Mutating a minibinder against a YceI-like protein

The target is a lipid/polyisoprenoid-binding YceI-like domain-containing protein from Stenotrophomonas.

Target sequence: MLAGACAQAQPPLRAAGPTQTVAIDTQRSLLGFEIRTRYGQRLTGRFPVFSGQVQTLADGRHQVSLVIDARSAEVSGHRRYTGWLRGAEFFDVQHHPQILFSSQPHPADTALAGGDVEGELTLRGIRGPIRMRVMPAQCDAPGYDCPVSGRGTVSRTVYGMDGWQLALGDRVTFVMQVRLSGVDPS

Starting binder: MSYEQFLRELRFLVALLEEQVEELPGDSPEARWTRRMAAIVDEEERALRRRRAAGEEESEAERARRRRRLYRRFLRYLRRIIRSLRRRNQ

Predicted structure:
Amino acid sequence: MLAGACAQAQPPLRAAGPTQTVAIDTQRSLLGFEIRTRYGQRLTGRFPVFSGQVQTLADGRHQVSLVIDARSAEVSGHRRYTGWLRGAEFFDVQHHPQILFSSQPHPADTALAGGDVEGELTLRGIRGPIRMRVMPAQCDAPGYDCPVSGRGTVSRTVYGMDGWQLALGDRVTFVMQVRLSGVDPS
Amino acid sequence: MSYEQFLRELRFLVALLEEQVEELPGDSPEARWTRRMAAIVDEEERALRRRRAAGEEESEAERARRRRRLYRRFLRYLRRIIRSLRRRNQ
């Protein structure tokens, strides 16, 4: 129950919901991934279709969630590899059309100062931890005047992505450059 | 891993190498070695189809032997290609 018109019950314990929610601006943001081949080449892909939000919690901390349409996965400049990416040996988008990310609560100034943000990634229906390294901002209003940039790496075999072992390494790095909708509320 | 899955992985590796050598002259060593790897996969895919059409069953031991022999052939070419591409990037 969010605060209704009639009540903020009192001083004791409250089930805290977010006090503010700001949507991620998908048209001005980039979500992608990188995989290295066993011979040093880097394959770069993206997820054009996703949604997400940043919540400000009652204690002032932030929490981020993303819903990514895995069916949108593409390898930049390599359209024929897109079919393999979407196949059962990798993202398996027919059975797992969504990739989900949910961060732990973290200090609100993380977008400005940078730092590690712990979270949970659901990929191929398997939940696992992911640590996102957020870079220090290049401006005073990250998300609005400049993107919030981050990277996080996981082992693909943890998520059942067992194919392509002869050609691809085990690590998948998710990359993001995130901008927020609207105007800076501060 | 089934032999069919193994061949799909080799086909994927060949496709990646084909993309990487696409910008090199067609008579470059890397392009020639990559074409040889592609031809090997073509031959093995046809052989697999023929065995299936003849109703032959694969034992685990037969699959393992074929994978080992084929992988050894691939490693020879792959090692050459990797070394040569590394030299081009220096």

Every structure and binding outcome here comes from computation, not experiment.

The first variant changes binder E to D at position 19 and Y to W at position 71. E19 lies against target H78 and Y81, and Y71 against target L166. So mutated, the binder is predicted to bind more readily. D19 adds hydrogen bonds to H78 and Y81, while W71 stays on L166. The shorter acid probably places its carboxylate better, though the tryptophan may also contribute. This variant becomes the reference.

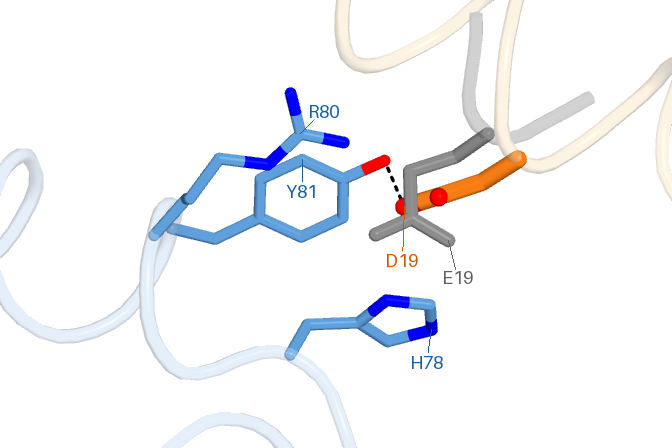
E to D at binder position 19 near target H78, R80 and Y81, with the old side chain gray, the new one orange and target residues blue. Here and below, any dashes link polar atoms that lie close in one sampled model; the description keeps to bonds found in a majority of the models.

Next come L to R at position 13, L to H at 17 and E to Q at 18, all on helix 1. Both leucines touch target Y39, L13 also meets target A167, and E18 forms a salt bridge with target R80. These mutations are expected to weaken binding greatly, and no reliable complex emerges. Putting polar groups on a hydrophobic patch while removing a charge pair is a plausible cause. The reference stands.

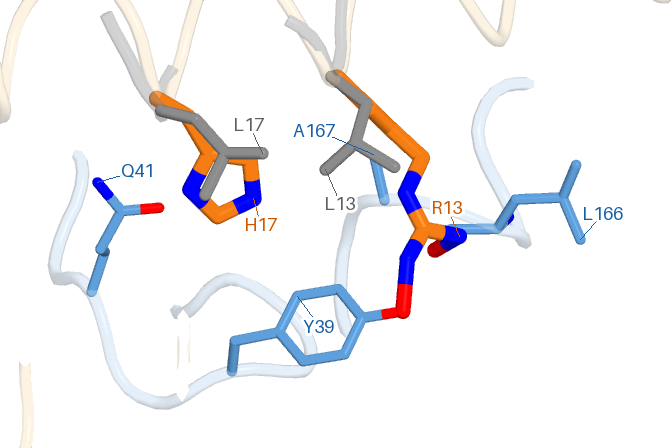
L to R at position 13 and L to H at 17, with target Y39, Q41, L166 and A167.

Another variant combines E to F at position 9, L to I at 17 and D to Y at 19. E9 hydrogen-bonds to the target backbone from W164 to L166, L17 touches target Y39, and D19 bonds to target H78 and Y81. Once these are made, the modelled interaction is severely undermined. The binder's placement is uncertain, but bulky rings may fit poorly where the two acids made hydrogen bonds. None of the three is kept.

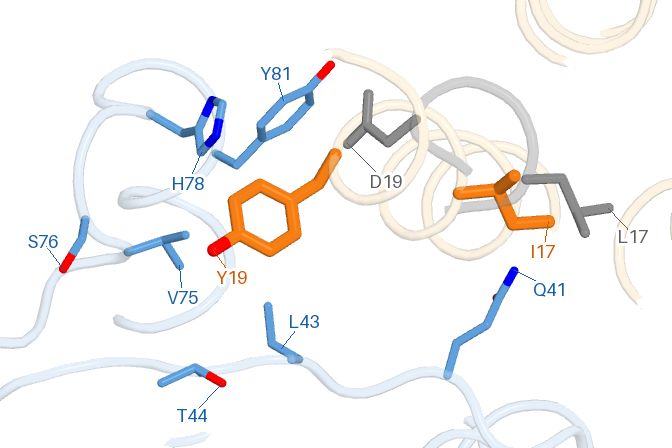
D to Y at position 19 and L to I at 17, with target residues including Q41, H78 and Y81.

Now take R to I at position 8 and L to Q at 13. R8 pairs with target E89 and leans on target W164, while L13 covers target Y39 and A167. Edited this way, the binder is predicted to bind less strongly, and the reference stays. With no dependable geometry to inspect, I can only infer that position 13 dislikes a polar group, that the lost salt bridge matters, or both.

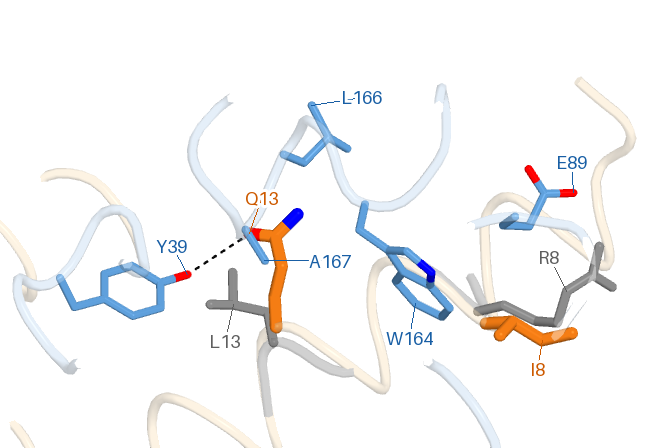
L to Q at position 13 and R to I at 8, with target Y39, E89, W164 and A167.

The next pair is F to Y at position 12 and I to V at 82. F12 nestles among target Y81, W84, W164 and L168, and I82 reaches target Y39 from helix 3. With these mutations, the binder may well bind as before, going by the prediction. Y12 retains both tryptophans and hydrogen-bonds to target E89, perhaps offsetting the loss of Y81 and L168. V82 still reaches Y39. The reference is unchanged.

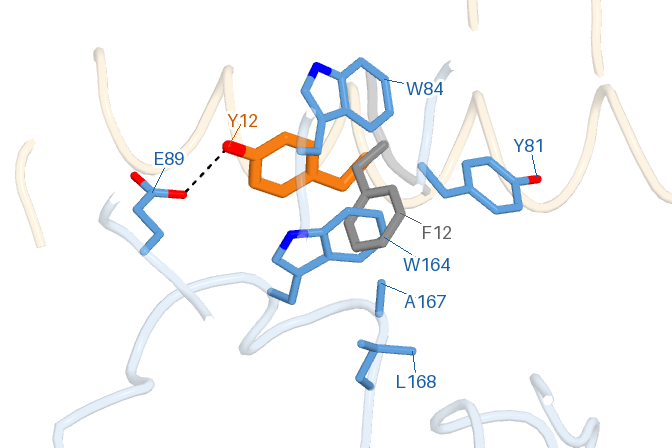
F to Y at position 12, with target Y81, W84, E89 and W164.

Then come F to M at position 12, in that same aromatic pocket, and Q to A at 20, where the glutamine only grazes target Y39 and Q41. The computed binder engages the target about as readily as the reference, which stays. M12 contacts target W84, W164, A167 and L168, suggesting that a flexible hydrophobic chain can stand in for the ring. Q20 apparently has little to lose.

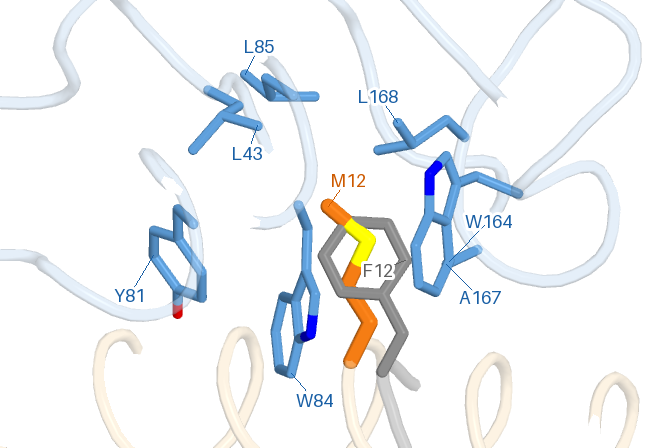
F to M at position 12, with target W84, W164, A167 and L168.

The following variant has L to F at position 17, which faces target Y39, and E to A at 44, a helix 2 site with no lasting hold on the target. The pair is expected to improve binding. F17 spans target Y39 and Q41, while binder L16 gains target T37 and binder Q5 bonds to target E89. The broader ring is the likelier explanation, although an indirect effect of A44 cannot be excluded. This is the new reference.

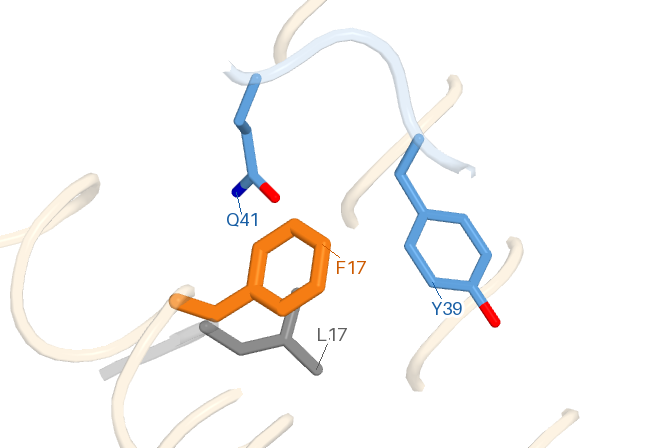
L to F at position 17, beside target Y39 and Q41.

Next, A to F at position 15 accompanies F to L at 17. A15 sits against target Y81 and W84, with a backbone hydrogen bond to Y81, and F17 lies on target Y39 and Q41. Once both are made, the predicted interaction is weakened. F15 meets R80 and Y81 but loses W84 and the hydrogen bond, L17 makes no persistent contact, and binder R8 lets go of target E89 and W164. Crowding at 15 and lost coverage at 17 could each contribute. Both are dropped.

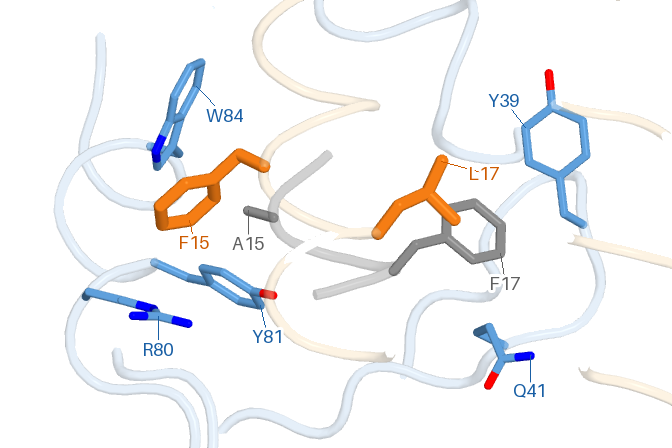
A to F at position 15 and F to L at 17, with target Y39, R80, Y81 and W84.

Consider F to Y at position 12, L to E at 16 and Q to K at 20. F12 occupies the aromatic pocket, L16 fits against target T37, L43 and Y81, and Q20 now hydrogen-bonds to target Q41. With these edits, the binder should bind far less strongly, according to the model, which finds no convincing arrangement. Since Y12 was tolerated earlier, I suspect the carboxylate in leucine's largely nonpolar site, though K20 may add to the cost. The reference holds.

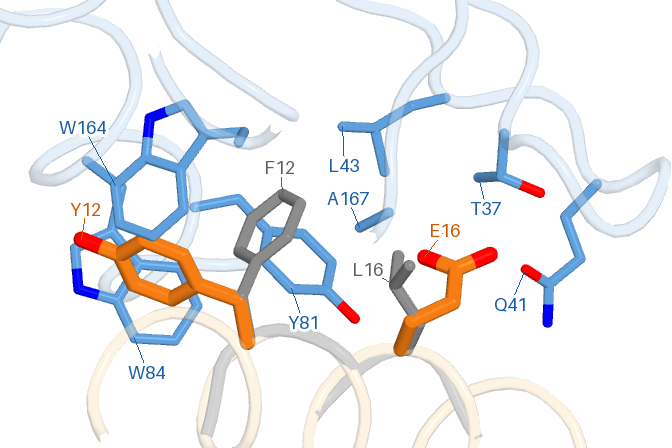
L to E at position 16 and F to Y at 12, laid onto the earlier design's pose, with target T37, L43, Y81 and W84.

Another variant makes L to N at position 16 and I to S at 82, replacing the leucine on target T37, L43 and Y81 and the isoleucine on target Y39. With these, the binder is predicted to bind less avidly. The pose shifts: N16 leaves T37 and L43 for R80, keeping Y81, and binder E9 loses its bonds to the target backbone at Q165 and L166. S82 gains a hydrogen bond to the backbone of Y39, but hydrophobic bulk at 16 may be needed to seat the helix. Neither mutation is kept.

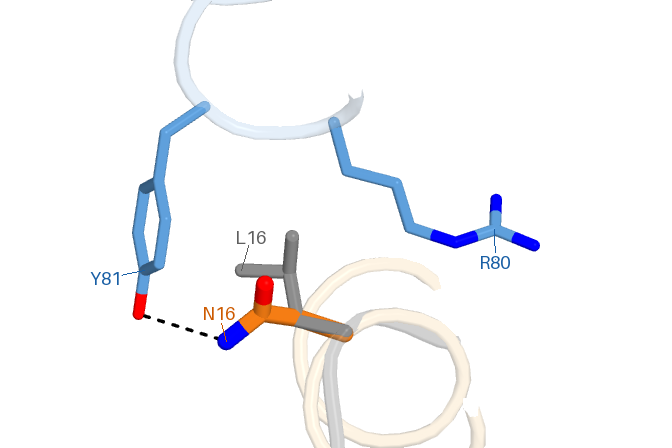
L to N at position 16, with the old binder laid onto the new pose near target R80 and Y81.

Now come E to R at position 4, E to S at 9 and L to I at 13. E4 has no regular partner on the target, E9 bonds to the target backbone from W164 to L166, and L13 touches target Y39 and A167. The resulting binder is predicted to bind much more readily. S9 keeps the bonds to Q165 and L166, I13 adds L166 to its contacts, and binder M1 also reaches L166; R4 remains unengaged. Closer packing around L166 may explain the gain, but the three are not separated here. All enter the reference.

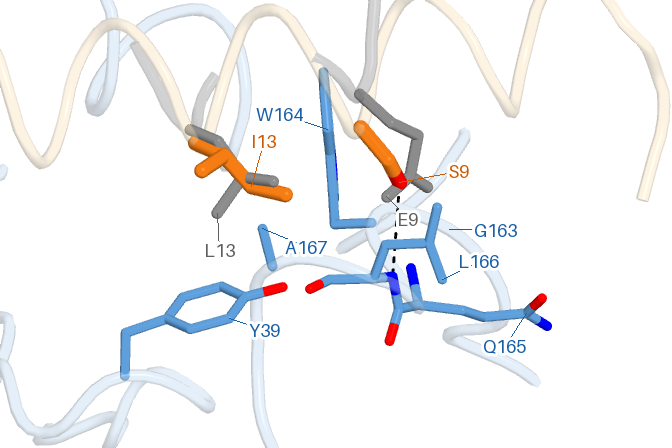
E to S at position 9 and L to I at 13, with target Y39 and the stretch from G163 to A167.

The next variant has S to E at position 9, where serine bonds to the backbone of target Q165 and L166, and E to D at 58, a loop residue that does not engage the target. These are expected to leave binding roughly as is. E9 bonds to the backbone from W164 to A167, while binder M1 and W71 lose L166 and binder D19 loses its bond to target H78. Either residue seems to serve at 9, which hints that the previous gain owes more to I13 or R4. The reference keeps S9 and E58.

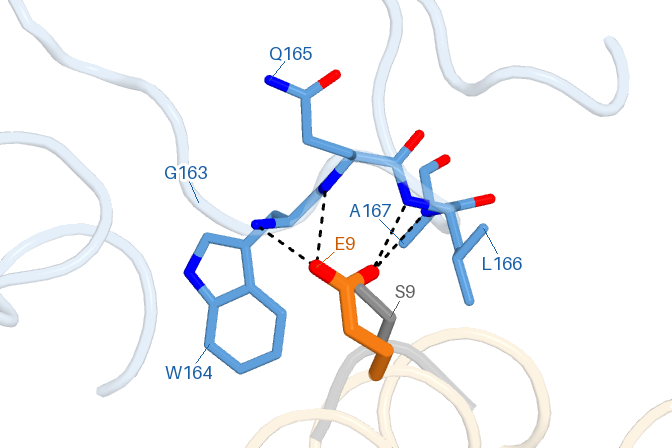
S to E at position 9, beside target G163 to A167.

Then R to N at position 11 is paired with E to K at 18. R11 rests on target W84, and E18 forms the salt bridge with target R80. Once they are introduced, the computed interaction is undermined. N11 scarcely reaches W84 and K18 finds no stable partner. The shorter chain probably uncovers the indole, and lysine cannot pair with an arginine, but their shares are unknown. The reference stays.

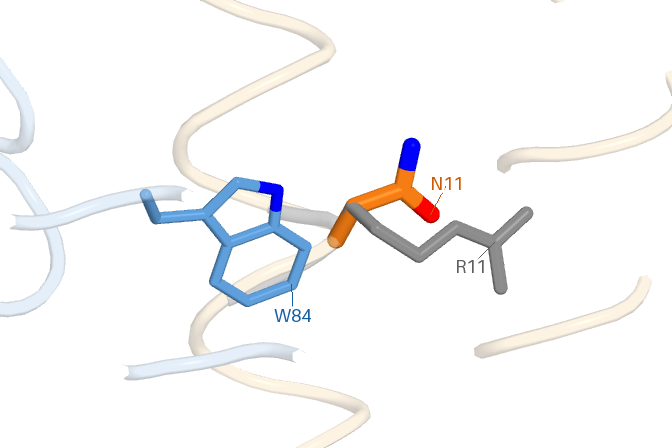
R to N at position 11, beside target W84.

Take R to S at position 8 with F to M at 12. R8 contacts target E89 and W164, and F12 fills the site lined by target L43, Y81, W84, W164, A167 and L168. Edited so, the binder is predicted to bind about as strongly. S8 keeps W164 but loses the salt bridge, and M12 gives up L43 and Y81 while holding the rest. Methionine again seems adequate, though the reference is retained.

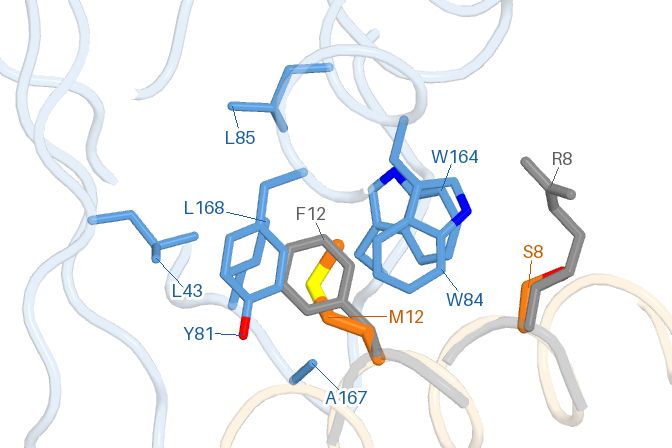
F to M at position 12 and R to S at 8, with target L43, Y81, W84 and W164.

R to S at position 8, again replacing the partner of target E89 and W164, is also tried with W to D at 33, a helix 2 residue outside the interface. With this pair, the model suggests the binder may well bind as before. S8 makes a backbone hydrogen bond with W164, and D33 stays disengaged. The salt bridge thus looks dispensable, which points toward Q13 as the trouble in the earlier variant carrying I8. The reference is unchanged.

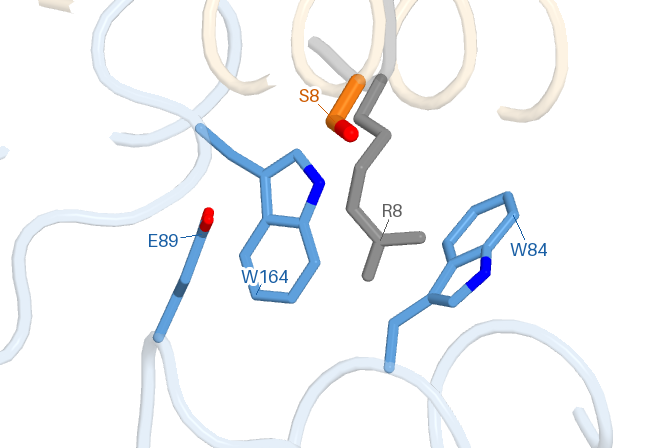
R to S at position 8, with target W84, E89 and W164.

Next are F to G at position 12, in the aromatic pocket, and I to V at 13, on target Y39, L166 and A167. Together they are predicted to make the binder bind far less readily. V13 keeps the same partners, but G12 only brushes target W84, W164 and A167, and binder R11 loses W84. The emptied pocket is the likely cause, perhaps compounded by glycine's poor helix propensity. Both are discarded.

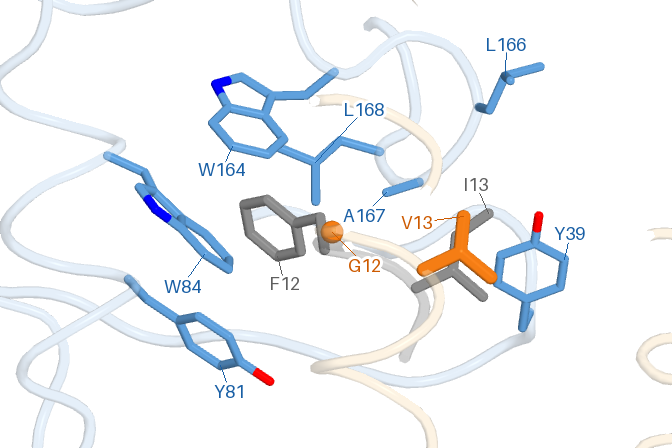
F to G at position 12 and I to V at 13, with target Y39, W84, W164 and L166.

A further variant makes R to Y at position 8, the partner of target E89 and W164, and S to M at 9, which bonds to the backbone of target Q165 and L166. The mutations are expected to weaken binding. Both new residues touch W164, and M9 also meets L166 and A167, but the salt bridge and backbone bonds are gone, and binder M1, F6 and I13 lose L166. As the bridge seems expendable, methionine's inability to replace those hydrogen bonds is the likelier cost. The reference stands.

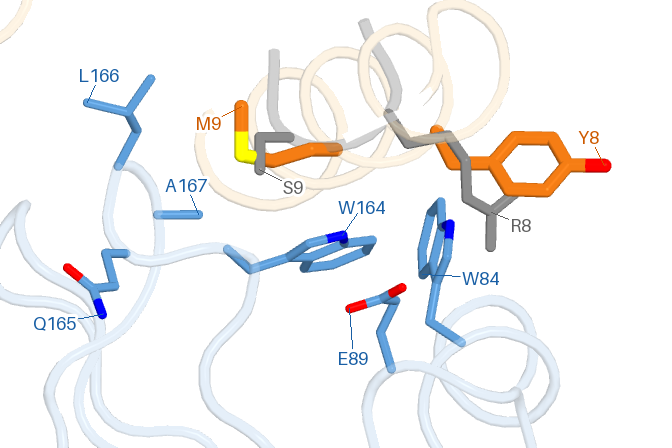
S to M at position 9 and R to Y at 8, with target E89, W164, Q165 and L166.

The best design overall is the reference that acquired R4, S9 and I13, and it also carries F17, D19, A44 and W71. It is predicted to bind far better than the starting binder, with a confidently modelled interface.

Final binder: MSYRQFLRSLRFIVALFEDQVEELPGDSPEARWTRRMAAIVDEAERALRRRRAAGEEESEAERARRRRRLWRRFLRYLRRIIRSLRRRNQ

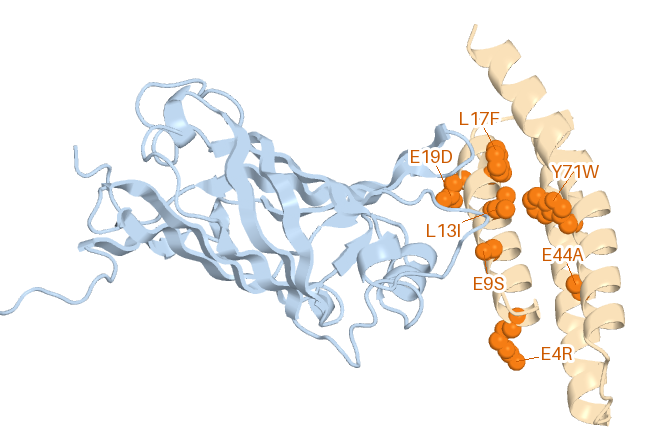
The final complex, with the target pale blue, the binder pale orange and side chains that differ from the start as orange spheres.

The predictions favor a hydrophobic face on binder helix 1. Position 12 wants a large side chain, F, M or Y, against target W84 and W164. Isoleucine suits 13, between target Y39, L166 and A167; leucine suits 16, against target T37, L43 and Y81; and phenylalanine suits 17, on target Y39. A small residue at 15 lets the helix approach target Y81 and W84. From helix 3, W71 and I82 add cover for target L166 and Y39.

Around that face, the predictions favor S or E at 9 to hydrogen-bond with the backbone of target Q165 and L166, and D at 19 for target H78 and Y81. R11 on target W84 and E18 opposite target R80 are worth keeping, whereas the salt bridge from position 8 appears optional. They disfavor polar or charged residues at 13 and 16, glycine at 12, nonpolar replacements at 9, and large rings at 15 or 19. Every variant changes several residues, so these preferences for individual positions remain inferences.